The chemical problem at this site is to cover greasy side chains while also satisfying polar main-chain groups, on a surface where a helix runs through a short loop into a strand. The target is the sulfurtransferase complex subunit TusB from Nitrospirota, and the binder is a nanobody. Every structure and verdict here comes from a prediction, with nothing measured at the bench.

The target sequence: MKRILHILKRKDDAGAVEVIRAQAESNEVTVLLIQEAVDLELQGMKAKVVALAEDAKNQKAFHPQIGYKEMLDYILDSETVVTW

The starting nanobody: QVQLQESGGGLVQAGGSLRLSCAASGNIGRILITGWYRQAPGKERELVASIFSDGITNYADSVKGRFTISRDNAKNTVYLQMNSLKPEDTAVYYCAALIYDPDAGPPNAPVYTRYWGQGTQVTVSS

Predicted structure:
Amino acid sequence: MKRILHILKRKDDAGAVEVIRAQAESNEVTVLLIQEAVDLELQGMKAKVVALAEDAKNQKAFHPQIGYKEMLDYILDSETVVTW
Amino acid sequence: QVQLQESGGGLVQAGGSLRLSCAASGNIGRILITGWYRQAPGKERELVASIFSDGITNYADSVKGRFTISRDNAKNTVYLQMNSLKPEDTAVYYCAALIYDPDAGPPNAPVYTRYWGQGTQVTVSS
């Protein structure tokens, strides 16, 4: 089991979502939504999903928002980082 | 194979300075971020400082103003200048980097893998 961080930038990448969902079944997965993906709704996923508050600009998002400090913590605590 | 090697640790009196080096060698892809961590006996490993490939830096509150992270791209080496050292800074210091792995994942989803050094002891006596 690995701590894996997936960073999603686009909201229309269904292939990325399917890969992430599969990895979350056997790994400790966190999904960080940035840029256009911040308002993406991911359901039925055994992963922690968070959105970058800077990119959401205090607008509603479906997932909890984090700042740059917490984003850095996730990056630096992960064994693997995947950028979509 | 990527290797990270720390150097520059040692015994120093409080108020003194040390400079740690983290040299990367091997088949090195693009480095996303390099960080310095420390772990004192019986404590969790904690981030001390980090530097992104574009030069943006971050520091733990406990070291701000005393430690400076820097990079020499020609030598693939990251430094941690530690000034005004305190006994609380005593720890094993580790460097780690997230490095691009071209053999992992599809081309449209770059994967960065974390590599760790073996650590260097810093001991600050009062």
């Amino acid at each position: 089991m690995k701590r894996i961080l997936h960073i999603l930038k686009r909201k229309d990448d269904a292939g990325a979502v399917e890969v992430i969902r599969a990895q979350a079944e056997s790994n400790e997965v966190t999904v960080l939504l940035i840029q256009e993906a911040v308002d993406l709704e991911l359901q039925g996923m055994k992963a922690k999903v968070v959105a970058l508050a800077e990119d959401a600009k205090n607008q509603k998002a479906f997932h909890p928002q984090i700042g740059y400090k917490e984003m850095l913590d996730y990056i630096l605590d992960s064994e693997t980082v995947v950028t979509w | 194979q990527v290797q990270l090697q720390e150097s520059g640790g040692g015994l120093v009196q409080a108020g003194g300075s040390l400079r740690l080096s983290c040299a990367a060698s091997g088949n090195i892809g693009r480095i996303l971020i390099t960080g310095w961590y420390r772990q004192a006996p019986g404590k969790e490993r904690e981030l001390v400082a980090s530097i992104f490939s574009d030069g943006i830096t971050n520091y733990a509150d406990s070291v701000k103003g005393r430690f400076t992270i820097s990079r020499d791209n020609a030598k693939n080496t990251v430094y941690l200048q530690m000034n005004s050292l305190k006994p609380e800074d005593t720890a094993v210091y580790y460097c780690a980097a997230l490095i691009y792995d071209p053999d992992a994942g599809p081309p449209n989803a770059p994967v960065y893998t974390r590599y760790w050094g073996q650590g260097t002891q810093v001991t600050v006596s009062s």

Numbering runs sequentially along each chain, without an antibody scheme. Changes are always to the binder, and each round builds on the best design so far, the incumbent.

Round 1 is S50T+R114I. S50 in CDR2 grazes target L72 and L76. R114 in CDR3 hydrogen-bonds to the target backbone at I75, L76 and S78, lies against L76 and E79, and pairs main chains with E79. With both changes in place, the target is predicted to be engaged far worse. No reliable pose emerges, so I can only suspect the loss of arginine's side-chain hydrogen bonds.

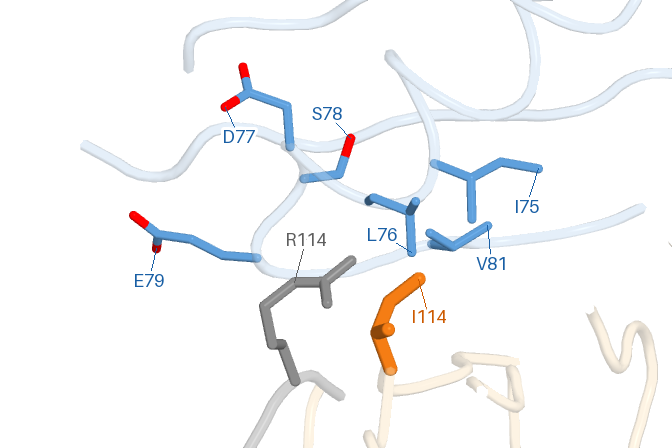
R114I beside target I75 through E79 and V81, with the old side chain gray, the new one orange and target residues blue. Each close-up shows one of several predicted models, with close polar atoms joined by dashes; only those that persist from model to model count as bonds in the text.

Round 2 is I33L+V111R. I33 in CDR1 rests on target L76, and V111 in CDR3 on target V82. The takeaway is that modelled binding deteriorates sharply. Again there is no trustworthy pose. A charge at a nonpolar contact could be costly, but either change may be responsible.

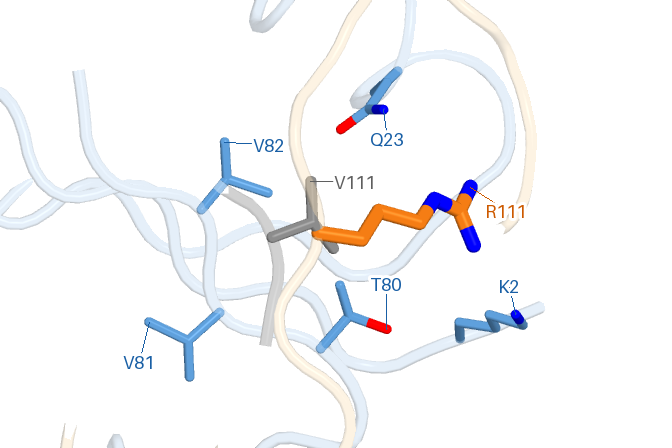
V111R with target K2, Q23 and T80 through V82.

Round 3 is P110T, at a CDR3 residue whose main chain hydrogen-bonds to that of target T83. Predicted affinity goes up a long way, and this becomes the incumbent. Threonine makes the same bond, so the contacts don't explain the gain. Perhaps losing the proline ring lets the loop settle more easily along the target strand.

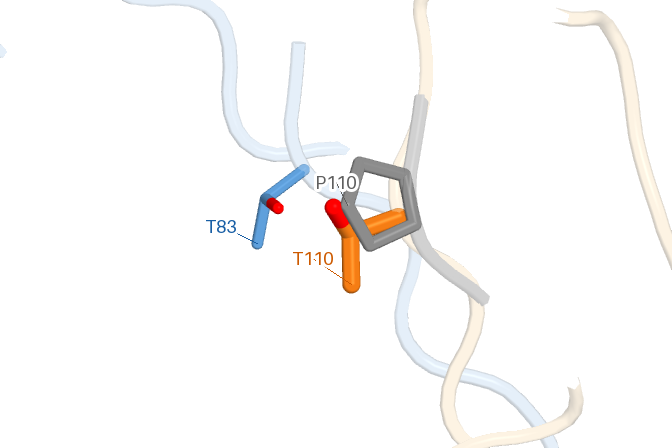
P110T next to target T83.

Round 4 is N58P+Y112D. N58 in CDR2 touches target L72, while Y112 in CDR3 pairs backbones with target V81. The pair is likely a setback. D112 keeps the backbone bond, but P58 makes no lasting contact, and binder F52 replaces S50 against target L76. Either the lost packing or a carboxylate near a nonpolar patch could account for it.

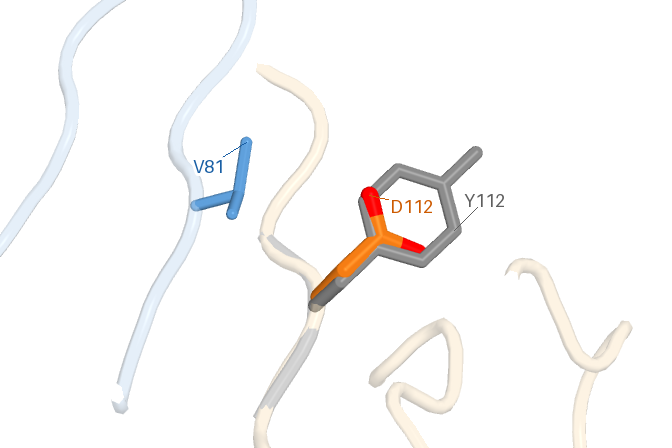
Y112D next to target V81.

Round 5 is L98H, in CDR3, where leucine sits against target I75 and V81. Set against the incumbent, the variant is predicted to bind tighter, and it takes over. Histidine hydrogen-bonds to the target backbone at I75 and S78 and leans on L76. Binder Y37 loses its bond to target L76, and binder R114 gives up its bond to I75 and its packing on L76. I infer that a polar ring suits the exposed main chain at this helix end better than plain hydrocarbon does.

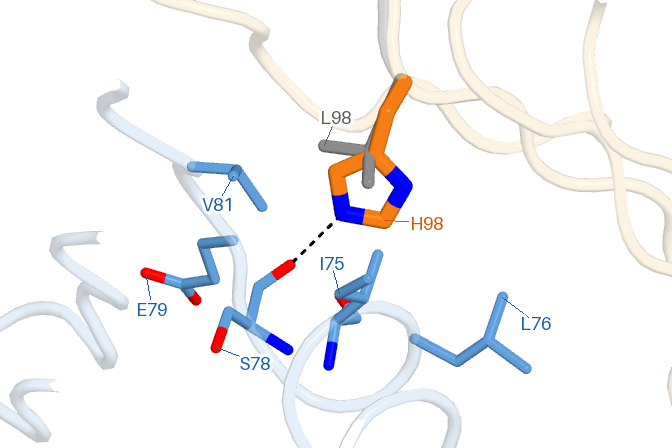
L98H among target I75, L76, S78, E79 and V81.

Round 6 is S50G+A109L. S50 now rests on target L76, and A109 in CDR3 on target W84. With these in place, computed engagement is far worse than the incumbent's. Glycine hardly reaches L76, while leucine contacts target V82 as well as W84. The pose shifts, bringing hydrogen bonds from binder Y37 to the target L76 backbone and from binder N58 to target K69 and D73. Those evidently don't compensate, and the added bulk may be displacing the loop.

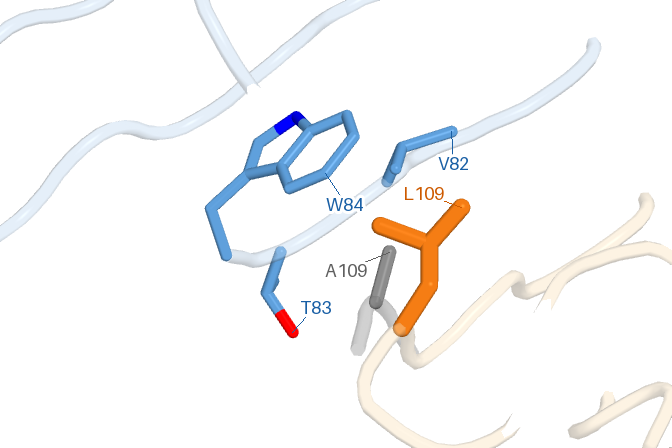
A109L with target V82, T83 and W84.

Round 7 is N108L+A109V, both in CDR3. N108 brushes target T83 and W84, and A109 lies on W84. The upshot is that predicted binding deteriorates badly. L108 finds no stable partner, and V109 stays on W84. Crowding at 109 is plausible, although the two changes can't be separated.

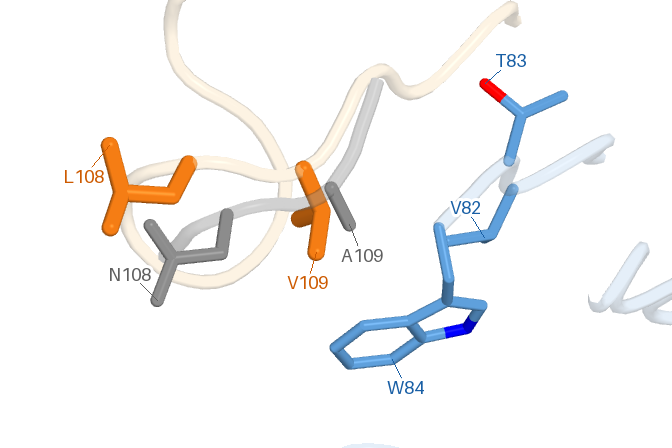
N108L+A109V with target V82, T83 and W84.

Round 8 is N58W, where asparagine touches target L72. Predicted affinity stays about the same, so the incumbent remains. Tryptophan spans target K69 and L72, and binder H98 picks up target V81. Covering more of this part of the helix apparently buys little.

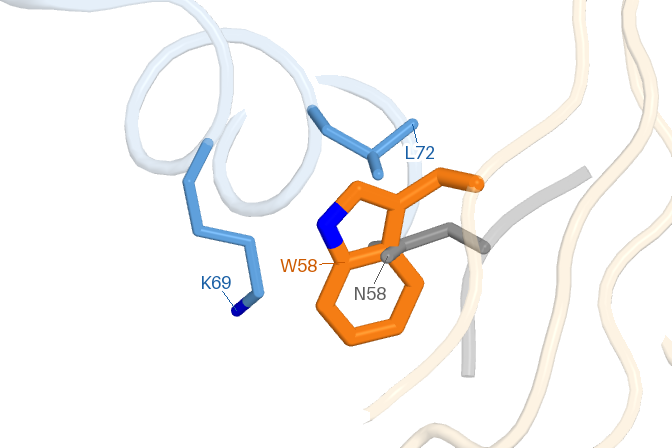
N58W against target K69 and L72.

Round 9 is S50I, replacing the serine that rests on target L76. It is likely a wash, and is not kept. Isoleucine reaches both target L72 and L76, a sensible chemical match, and the contacts don't say why it earns nothing.

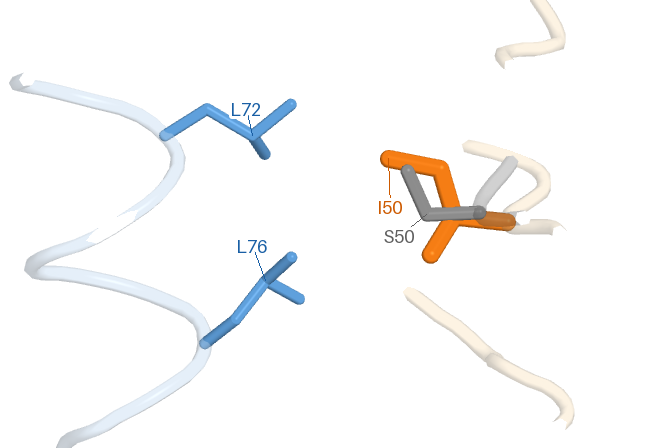
S50I against target L72 and L76.

Round 10 is A109L alone, at the alanine lying on target W84. Compared with the incumbent, the variant is modelled to bind much more weakly. Leucine touches target V82 and W84, so it adds contact yet is enough by itself to do the damage. My reading, consistent with the valine variant too, is that a small side chain lets the loop lie close to the strand.

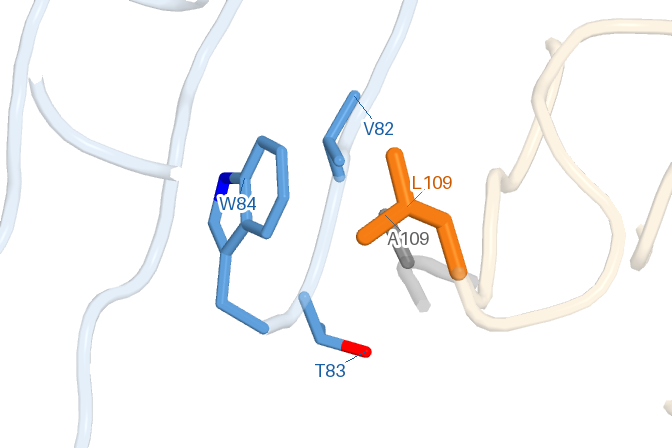
A109L beside target V82 through W84.

Round 11 is A109L+R114L. A109 contacts target W84. R114 bonds to the target L76 backbone, pairs with and lies along target E79, and sits near the like charge of target R3. With both leucines in place, the target is expected to be engaged far worse. There is no dependable pose to inspect. Any relief of charge repulsion fails to rescue a design carrying A109L.

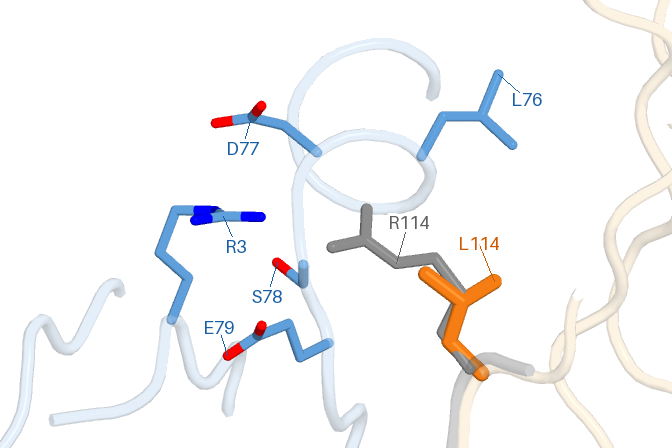
R114L with target R3 and L76 through E79.

Round 12 is P106I+T113R, both in CDR3. P106 nestles against target V19 and W84, and T113 just skims target E79. The takeaway here is that computed binding improves, and both changes join the incumbent. I106 keeps only the W84 contact, while R113 hydrogen-bonds to target T80. The new bond, a loop freed of another proline, or both could be helping.

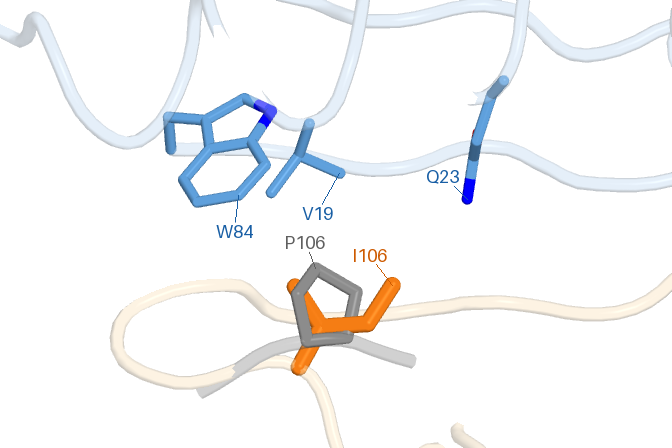
P106I near target V19, Q23 and W84.

Round 13 is L32P+F52Y. L32 in CDR1 touches target V81, and F52 in CDR2 covers target L72 and I75. Predicted affinity goes down. P32 loses steady contact and Y52 retains only L72. Binder L47 and N58 come off target L76 and L72 respectively, though binder S50 settles onto L76. Thinner nonpolar coverage seems the likely cause.

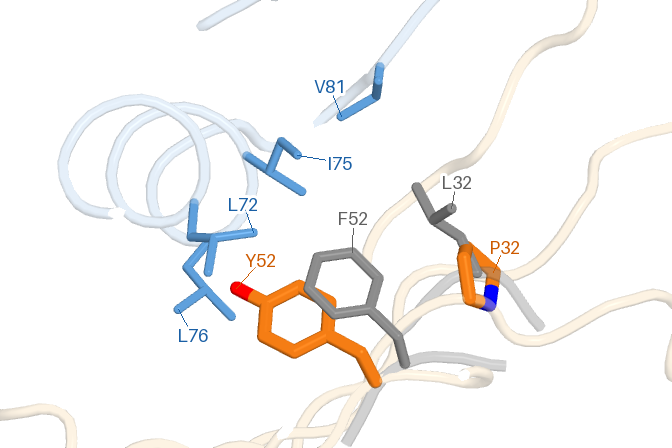
L32P+F52Y with target L72, I75, L76 and V81.

Round 14 is S50R+R113G. S50 now only grazes target L72 and L76, and R113 bonds to target T80. This is likely a major setback. R50 lies on target L76 and forms a salt bridge with D77, binder R114 gains one with target E79, and binder Y112 meets target V81. But the T80 bond goes, binder I33 and L47 leave L76, and binder F52 leaves L72. Surface salt bridges look like poor payment for those losses.

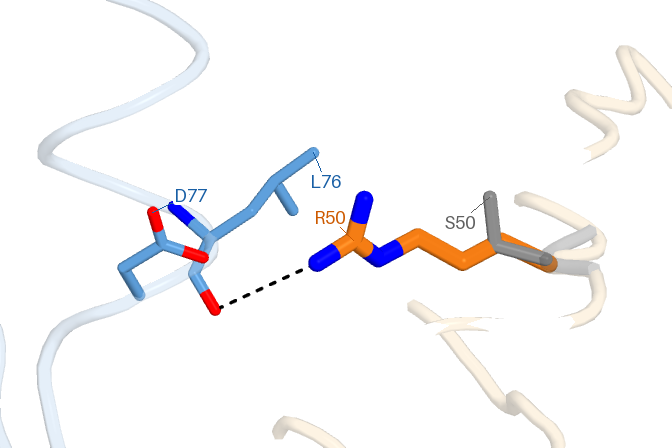
S50R by target L76 and D77, with the old binder laid onto the new pose.

Round 15 is R114F. Here the arginine side chain bonds to the target backbone at L76 and D77, alongside its pairing and packing with target E79. Versus the incumbent, the variant is predicted to bind far more weakly. Phenylalanine preserves the E79 contacts but cannot make the side-chain bonds. Binder H98 also loses its packing on target L76, while binder Y112 gains target V81. This suggests that donating hydrogen bonds to the helix-end carbonyls matters, which fits the isoleucine and leucine variants as well.

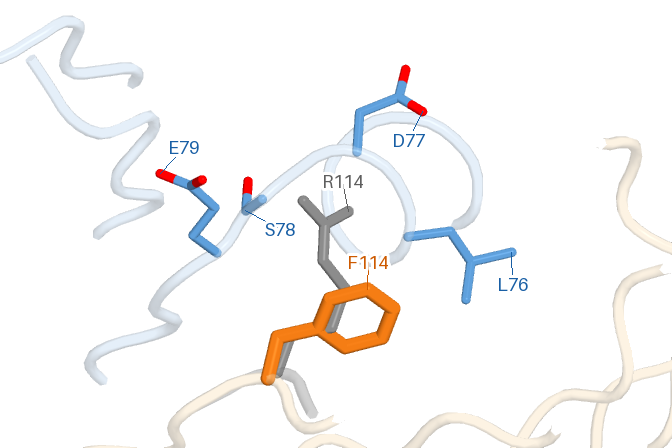
R114F beside target L76 through E79.

Round 16 is I106L+T110M. I106 rests on target W84, and T110 pairs backbones with target T83. With these in place, the target is modelled as engaged about as well as by the incumbent, which stays. L106 adds target V19, M110 keeps the backbone bond, and binder Y112 touches target V81. Tolerance at 110 makes sense if its job is mostly main-chain pairing.

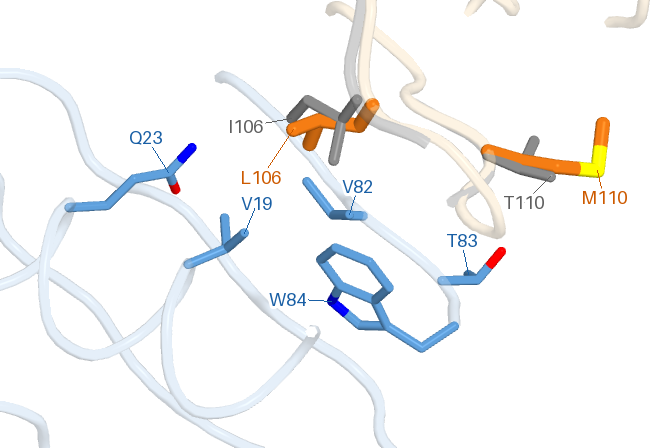
I106L+T110M with target V19, Q23 and V82 through W84.

Round 17 is I106M, again at the isoleucine on target W84. In short, predicted binding holds steady, and the change is not kept. Methionine makes the same contact, so this spot seems to accept various nonpolar shapes.

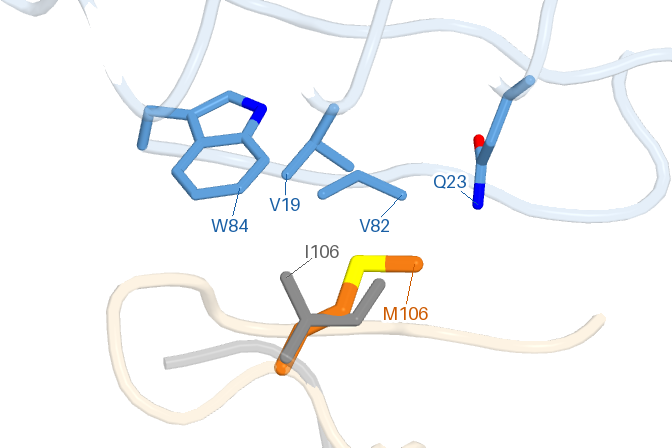
I106M near target V19, Q23, V82 and W84.

The best design overall is the one from round 12, carrying L98H+P106I+P110T+T113R. It is predicted to bind far better than the start, with a confidently modelled interface.

Its sequence: QVQLQESGGGLVQAGGSLRLSCAASGNIGRILITGWYRQAPGKERELVASIFSDGITNYADSVKGRFTISRDNAKNTVYLQMNSLKPEDTAVYYCAAHIYDPDAGIPNATVYRRYWGQGTQVTVSS

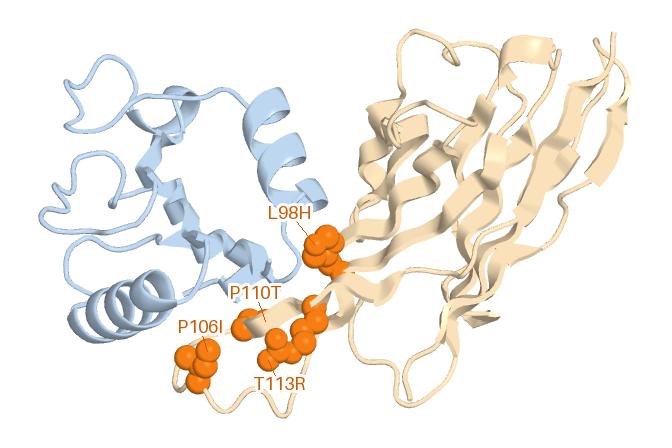
The whole final complex, with the target pale blue, the binder pale orange and side chains that differ from the start as orange spheres.

What the predictions favor is a CDR3 laid along the target strand, with binder positions 110, 112 and 114 pairing backbones with target T83, V81 and E79. They prefer hydrogen-bonding side chains, binder H98 and R114, at the end of the target helix, and a small alanine at binder 109 against target W84. Threonine beats proline at binder 110, where methionine also appears acceptable. A nonpolar side chain at binder 106 and an arginine at 113 reaching target T80 are favored together, though their shares are unresolved.

Binder L32, I33, L47 and F52 supply nonpolar cover for target L72, I75, L76 and V81, and look worth preserving, while extra hydrophobic bulk at binder 50 or 58 brings no predicted gain. The predictions argue against enlarging 109, putting a nonpolar residue at 114, or trading that cover for salt bridges.